The target is a DUF2249 domain-containing protein from Bdellovibrionales.

Target sequence: MKEFVIEAQKIEPMHRHSYIFESFDNLEGGDSLVIVNNHDPLPLLRQFGESRPNQFVDEYLEKGPNVWKLRLTKKKKEGCCGFCE

Starting nanobody, numbered sequentially along the chain: QVQLQESGGGLVQAGGSLRLSCTTSGFTFNFYTISWFRQAPGEEREFVGEIYTINGLTRYADSVKGRFTISRDNAKNTFYLQMNSLKTEDTAVYYCARKIIIREVGVPDDGDPWGQGTQVTVSS

This is the structural model for those sequences.
């Protein structure tokens, strides 16, 4: 189980959304992405819930006022231990 | 032990084209950028452009937008800077560099290495 940290302010605003979503999509199941931001990433979390339902568990690690940390843990695919191979 | 090596520099006439290569080794993550910078004699290093390796997004300095394009080969070991419509003010030593954008917790990073540079000379 790996954890990755992305500081949203280090990404150009016009690319921020796409890069964060692509980073999540490239995670393995059980891995997590911690998004560090200077304001509440609630709009981003809502977009994740709409576009990737049932694919993650969210947890705020820090709720401001100056530093916000949101962890998204990618859910594992259902195992293949009974059906694969 | 990340290493970067630029190549493809040379002499070219104004209006011409040149493609630079940045060959990488030792990378263990796919969460970084490759950036191009240039430095003319007596000047500070200037940002040219960069590519985000996870999704291929690019950005460019205003001075090169529409003329320069950054891309990556299918083997994912080489990055290119395609320079078109070259001008004499593009004359410089060109460098590639890596920047870590996403860190894995508990993994030491190797810093942000630079290449050795390749000379581009644009004659009038």
């Amino acid at each position: 189980m790996k954890e990755f940290v992305i500081e949203a302010q280090k990404i150009e605003p016009m690319h921020r959304h796409s890069y964060i979503f692509e980073s999540f999509d490239n995670l393995e199941g059980g891995d997590s992405l911690v998004i560090v931001n200077n304001h509440d990433p609630l709009p981003l979390l809502r977009q994740f819930g709409e576009s990737r339902p049932n694919q993650f568990v969210d947890e705020y690690l820090e709720k401001g006022p100056n530093v916000w940390k949101l962890r998204l843990t990618k859910k594992k695919k259902e195992g293949c231990c009974g059906f694969c191979e | 032990q990340v290493q970067l090596q630029e190549s493809g520099g040379g002499l070219v006439q104004a209006g011409g084209s040149l493609r630079l290569s940045c060959t990488t080794s030792g990378f263990t993550f796919n969460f970084y950028t490759i950036s191009w910078f240039r430095q003319a004699p007596g000047e500070e290093r200037e940002f040219v452009g960069e590519i985000y390796t996870i999704n291929g997004l690019t950005r460019y300095a205003d001075s090169v937008k529409g003329r320069f394009t950054i891309s990556r080969d299918n083997a994912k070991n080489t990055f290119y800077l395609q320079m078109n419509s070259l001008k004499t003010e593009d004359t410089a030593v060109y460098y590639c560099a890596r920047k870590i954008i996403i860190r894995e917790v508990g993994v030491p990073d190797d810093g942000d290495p630079w290449g050795q540079g390749t000379q581009v000379t644009v004659s009038s």

All structures and effects on binding described here are computed predictions, not laboratory measurements.

## Round 1: N55H and I102V

Together, N55H and I102V are predicted to be affinity-neutral. His55 trades the target's Tyr19 and Glu22 for Ser18, while the shorter Val102 keeps target Phe4 and Ile6 but no longer reaches Tyr19. The salt bridge from binder Arg59 to target Glu12 also disappears. The contacts do not explain why these losses cost so little. The starting design remains the parent.

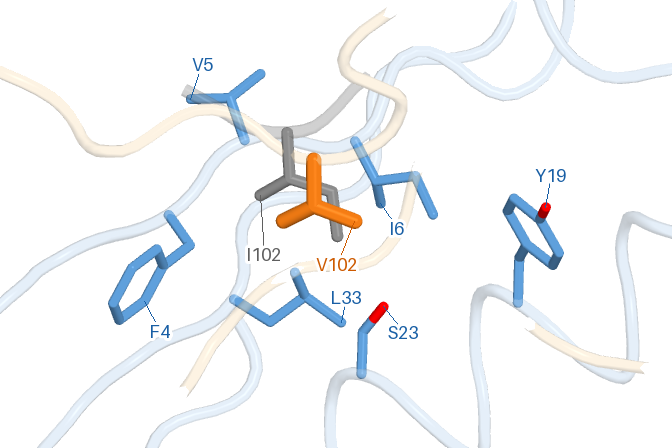
I102V is shown with the old side chain in gray, the new one in orange and target residues, including Phe4, Ile6 and Tyr19, in blue. The close-ups each come from a single predicted structure, whose polar contacts are dashed; only those that persist from model to model count as bonds in the text.

## Round 2: I54M and R59D

After I54M and R59D, the binder is expected to bind tighter. In CDR2, the flexible Met54 still lies against target Tyr19, Glu22 and Ser23, though it leaves Asn26. Asp59 gives up the salt bridge to target Glu12 and hydrogen-bonds to His15, while binder Tyr52 gains a hydrogen bond to the Glu12 backbone. These bonds may outweigh the lost ion pair, although either mutation could be responsible. Both are carried forward.

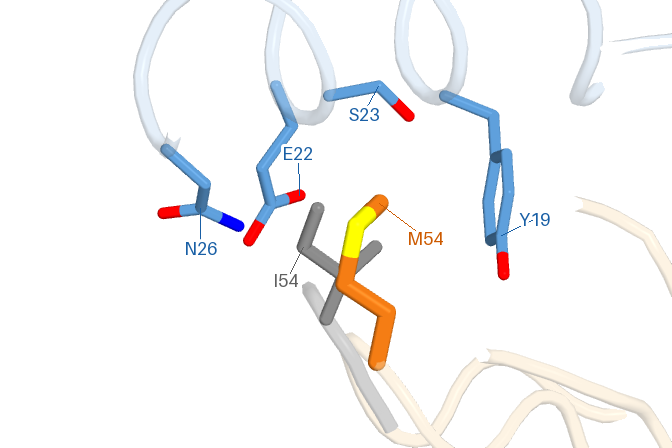
I54M is shown beside target Tyr19, Glu22, Ser23 and Asn26.

## Round 3: E50H and D112R

Computed against the parent, E50H with D112R is negative for binding. His50 removes a negative charge near target Glu12 but finds no stable partner, and binder Asp59 now sits near that glutamate. Arg112 puts a positive charge beside target Lys10, which the aspartate only grazed. One repulsion is thus probably exchanged for others, and the parent stays.

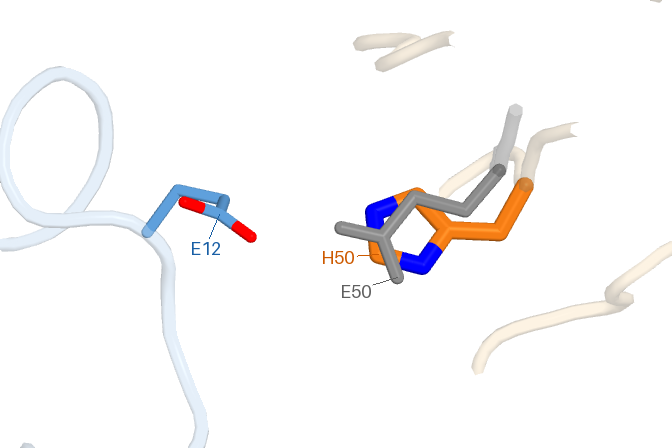
E50H is shown with target Glu12.

## Round 4: K99N and V105E

Within CDR3, K99N and V105E decrease the predicted affinity. Asn99 loses the lysine's hydrogen bond to the backbone of target Lys10. Glu105 preserves the valine's backbone pairing and packing with target Glu3, but places one acid against another. Either could account for the loss, and neither is kept.

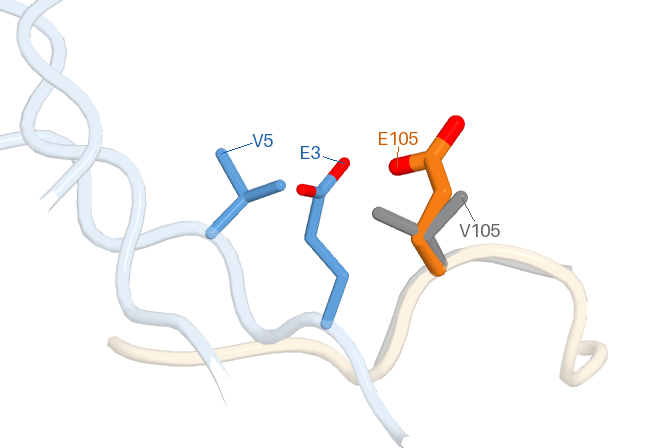
V105E appears alongside target Glu3 and Val5.

## Round 5: N55I and R103I

The prediction marks N55I with R103I as affinity-reducing. Ile55 still touches target Tyr19 and Glu22, but its hydrocarbon side chain cannot make the asparagine's hydrogen bond to Glu22. Ile103 retains the backbone bond to target Val5 while losing the arginine's packing there. Added hydrophobicity seems a poor substitute for these specific contacts, and the pair is dropped.

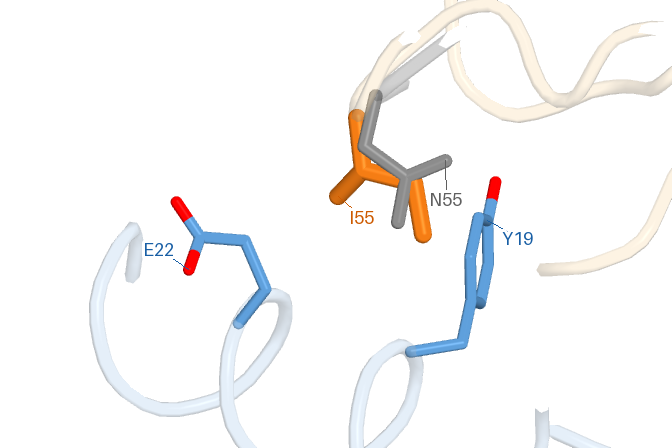
N55I is drawn with target Tyr19 and Glu22.

## Round 6: M54I and I101Y

With M54I and I101Y, the modelled binder holds on more loosely. Ile101 nestles among target Ile6, Lys10, Ile11 and Tyr19, and the larger tyrosine loses Ile6. Binder Tyr52 also loses target Ile11 and its bond to Glu12, suggesting that the new ring disturbs their shared site. Ile54 gives up target Ser23, so the cause may be shared. The parent is unchanged.

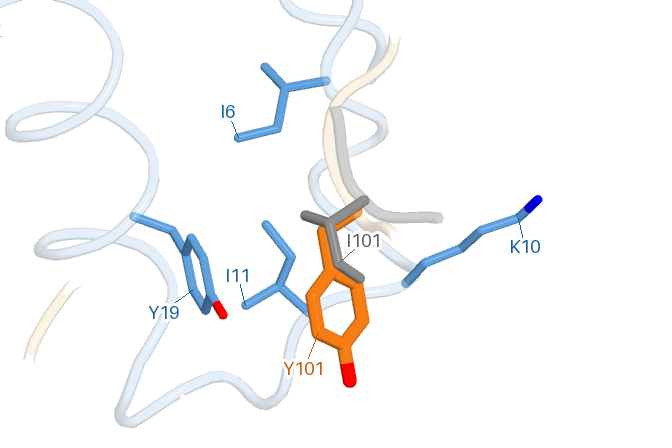
I101Y is shown among target Ile6, Lys10, Ile11 and Tyr19.

## Round 7: F31L and V105P

Relative to the parent, F31L with V105P computes as strongly negative for binding. The binder can no longer be placed reliably, so there are no new contacts to inspect. In the parent, Phe31 only brushes target Tyr19, whereas Val105 pairs its backbone with target Glu3. Proline lacks an amide hydrogen and fits strands poorly, making it the likelier culprit. Both are discarded.

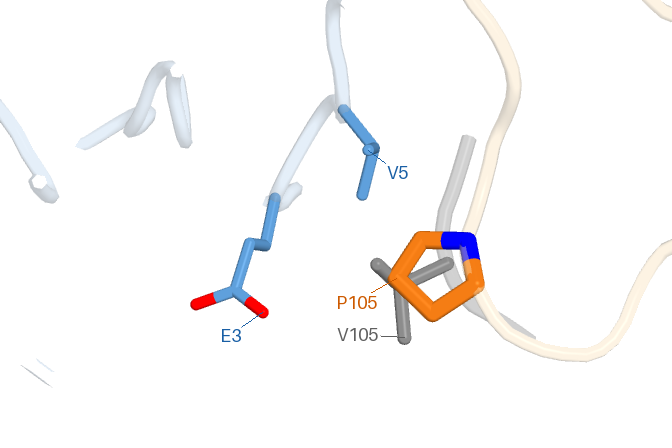
V105P is drawn with target Glu3 and Val5.

## Round 8: I102F and E104W

Introducing I102F and E104W lowers the binder's predicted affinity. Phe102 keeps target Phe4 but exchanges Ile6 and Tyr19 for Ser23 and Leu33, perhaps because the ring cannot sit where isoleucine does. Trp104 meets the same target residues as the glutamate, Lys2 and Phe4, without a charge to complement the lysine. A new backbone bond from Ile101 to target Glu7 and a salt bridge from Asp112 to target Lys10 do not rescue the pair.

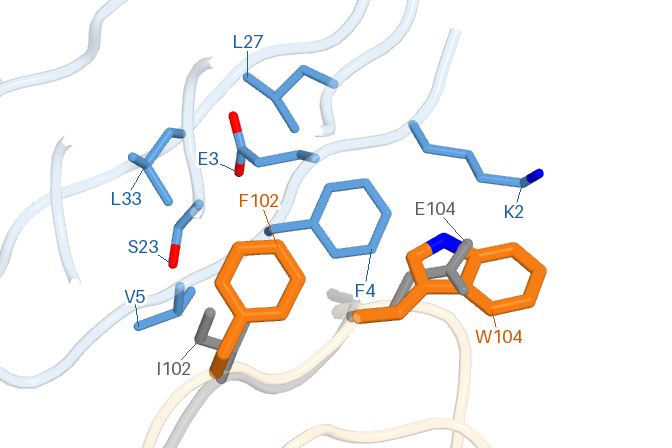
I102F and E104W are shown with target residues including Lys2, Phe4, Ser23 and Leu33.

## Round 9: Y52L and I101L

Y52L with I101L is modelled as sharply affinity-reducing. Tyr52 and Ile101 both cover target Ile11 and Tyr19, with the tyrosine also reaching Glu12 and His15, and the isoleucine Ile6 and Lys10. Each leucine retains only Tyr19, which in turn loses binder Met54, Asn55 and Ile102. This patch appears to require shape as well as hydrophobicity, and the parent stands.

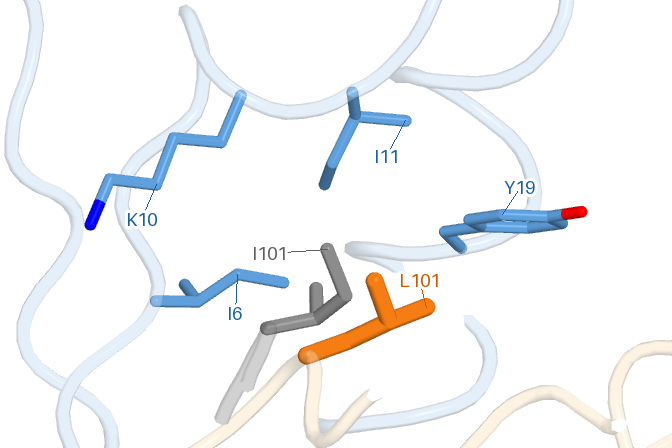
I101L appears with target Ile6, Lys10, Ile11 and Tyr19.

## Round 10: L57G and E104P

After L57G and E104P, binding is expected to be much looser. Glycine has no side chain to replace Leu57 against target His15. Pro104 keeps target Phe4 but loses Lys2, and may strain the CDR3 backbone. Hydrogen bonds from binder Tyr52 and Asn55 also vanish, suggesting that the disturbance spreads. Neither mutation goes forward.

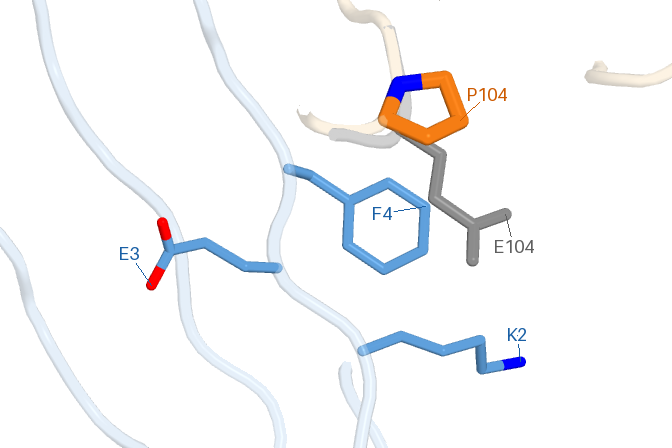
E104P is shown beside target Lys2, Glu3 and Phe4.

## Round 11: F29H and M54I

For F29H with M54I, the computed outcome is negative for binding. Binder position 29 makes no lasting target contact with either side chain. Ile54 swaps target Glu22 for Asn26, while binder Asn55 loses its bond to Glu22 and Tyr52 leaves target His15. With round 6, this hints that methionine suits position 54 better, though neither round isolates it. The parent is retained.

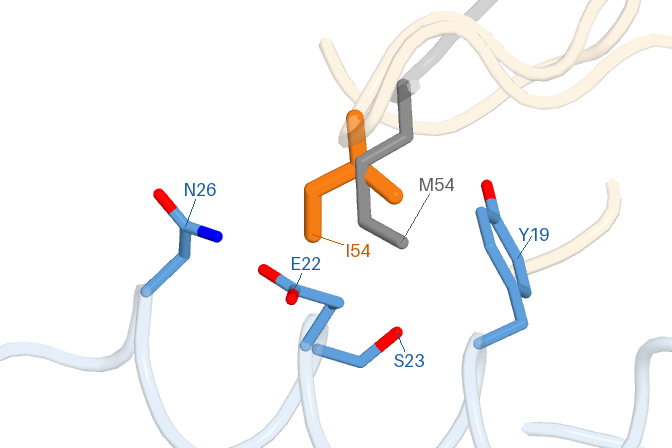
M54I is drawn against target Tyr19, Glu22, Ser23 and Asn26.

## Round 12: Y52F and E104D

In the binder, Y52F and E104D greatly decrease predicted affinity. Phe52 lacks the hydroxyl, and loses both the bond to the target's Glu12 backbone and steady contact with Ile11, His15 and Tyr19. That bond plausibly holds the ring in place. The shorter Asp104 keeps target Phe4 but misses Lys2, and binder Asn55 leaves target Glu22. Conservative as they look, both mutations are dropped.

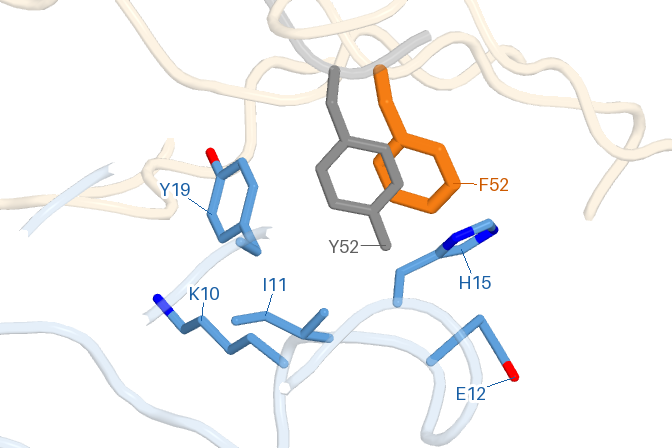
Y52F is shown with target residues including Ile11, Glu12, His15 and Tyr19.

## Round 13: D59T and V105K

D59T with V105K comes out affinity-neutral in the prediction. Thr59 preserves the hydrogen bond to target His15 and rests against Glu12, while the backbone of binder Thr58 also bonds to His15. Lys105 keeps the valine's contacts with target Glu3 and adds a salt bridge. Such polar gains may barely repay the cost of displacing water. The parent stays.

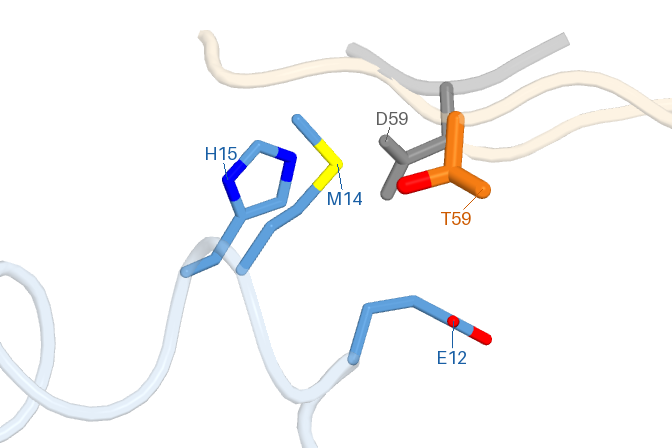
D59T appears beside target Glu12, Met14 and His15.

## Round 14: F29Y and I102W

With F29Y and I102W, the binder is predicted to bind more loosely. Tyr29, like the phenylalanine, has no steady partner on the target. Trp102 keeps target Phe4 and Ile6 but trades Tyr19 for Ser23, echoing round 8. Valine also lost Tyr19 in round 1 without an overall penalty, so aromatic bulk is the more plausible problem. The pair is set aside.

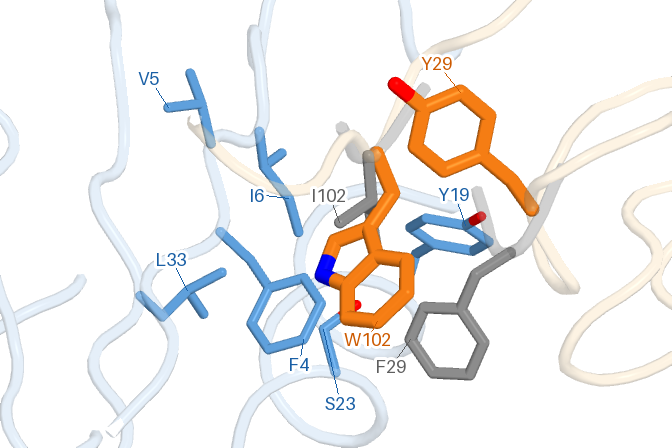
I102W and F29Y are shown with target residues including Phe4, Ile6, Tyr19 and Ser23.

## Round 15: Y52S and I102V

Modelled against the parent, Y52S with I102V is negative for binding. Ser52 keeps only target Tyr19, apparently too short to cover Ile11 and His15 or reach the Glu12 backbone. Binder Leu57 also leaves His15, and Val102 again loses Tyr19. Given round 1, suspicion falls mainly on the serine. Neither is kept.

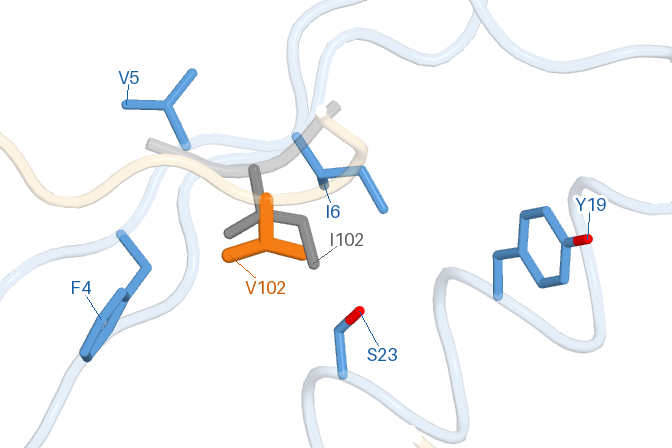
I102V is drawn with target residues including Phe4, Ile6 and Tyr19.

## Round 16: F29S and K99E

Within the binder, F29S and K99E increase predicted affinity. Lys99 bonded to the backbone of target Lys10, whereas Glu99 lies against that lysine and carries the opposite charge. Charge complementarity is a reasonable explanation, consistent with neutral asparagine finding no partner in round 4. Position 29 remains off the interface, although an indirect contribution is possible. This design becomes the parent.

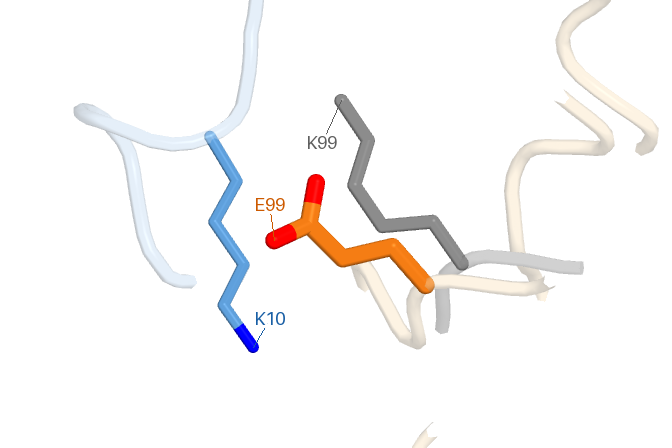
K99E is shown next to target Lys10.

## Round 17: F31K and I100V

F31K with I100V is predicted to be affinity-enhancing. Lys31 skims target Tyr19 just as the phenylalanine did, and Val100 keeps the isoleucine's backbone hydrogen bond to target Lys10. These unchanged contacts do not explain the gain. Both mutations are kept.

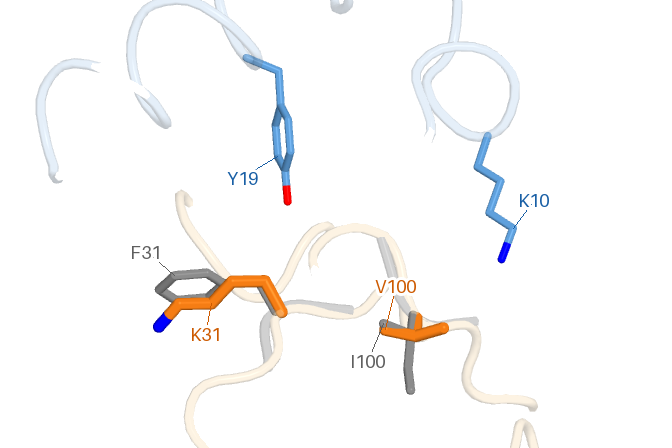
I100V and F31K appear with target Lys10 and Tyr19.

## What the target wants

The best design is that of round 17, which carries F29S, F31K, I54M, R59D, K99E and I100V and is predicted to bind far better than the start.

Final sequence: QVQLQESGGGLVQAGGSLRLSCTTSGFTSNKYTISWFRQAPGEEREFVGEIYTMNGLTDYADSVKGRFTISRDNAKNTFYLQMNSLKTEDTAVYYCAREVIIREVGVPDDGDPWGQGTQVTVSS

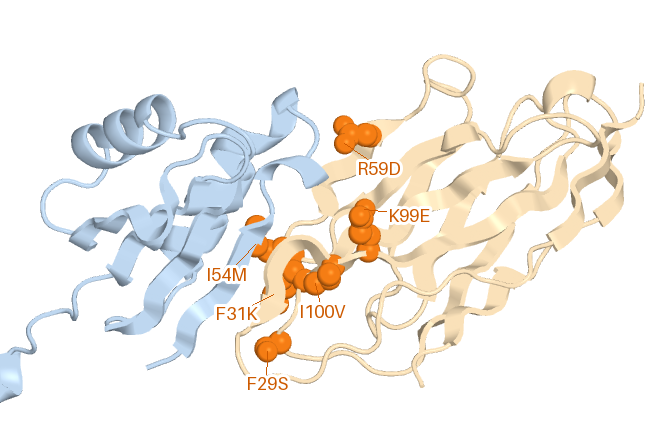
The whole final complex is shown with the target in pale blue, the binder in pale orange and side chains that differ from the start as orange spheres.

The predictions favor a CDR3 that runs along the target's strand, pairing the backbones of binder residues 101, 103 and 105 with target Glu7, Val5 and Glu3. They favor isoleucine at 101, a compact branched side chain at 102, and glutamate at 104 to reach target Lys2. Glutamate also suits 99, where it forms a salt bridge to target Lys10 in the final model.

On the target's helical surface, the preferred CDR2 has Tyr52 covering Ile11, His15 and Tyr19 while bonding to the Glu12 backbone. Binder Met54 and Asn55 meet target Tyr19 and Glu22, and target His15 takes packing from Leu57 and a hydrogen bond from a small polar residue at 59, aspartate or threonine.

The predictions disfavor replacing binder Tyr52, aromatic rings at 101 or 102, proline at 104 or 105, and added positive charge beside target Lys10. Because every round changes two residues, each of these single-position preferences remains an inference.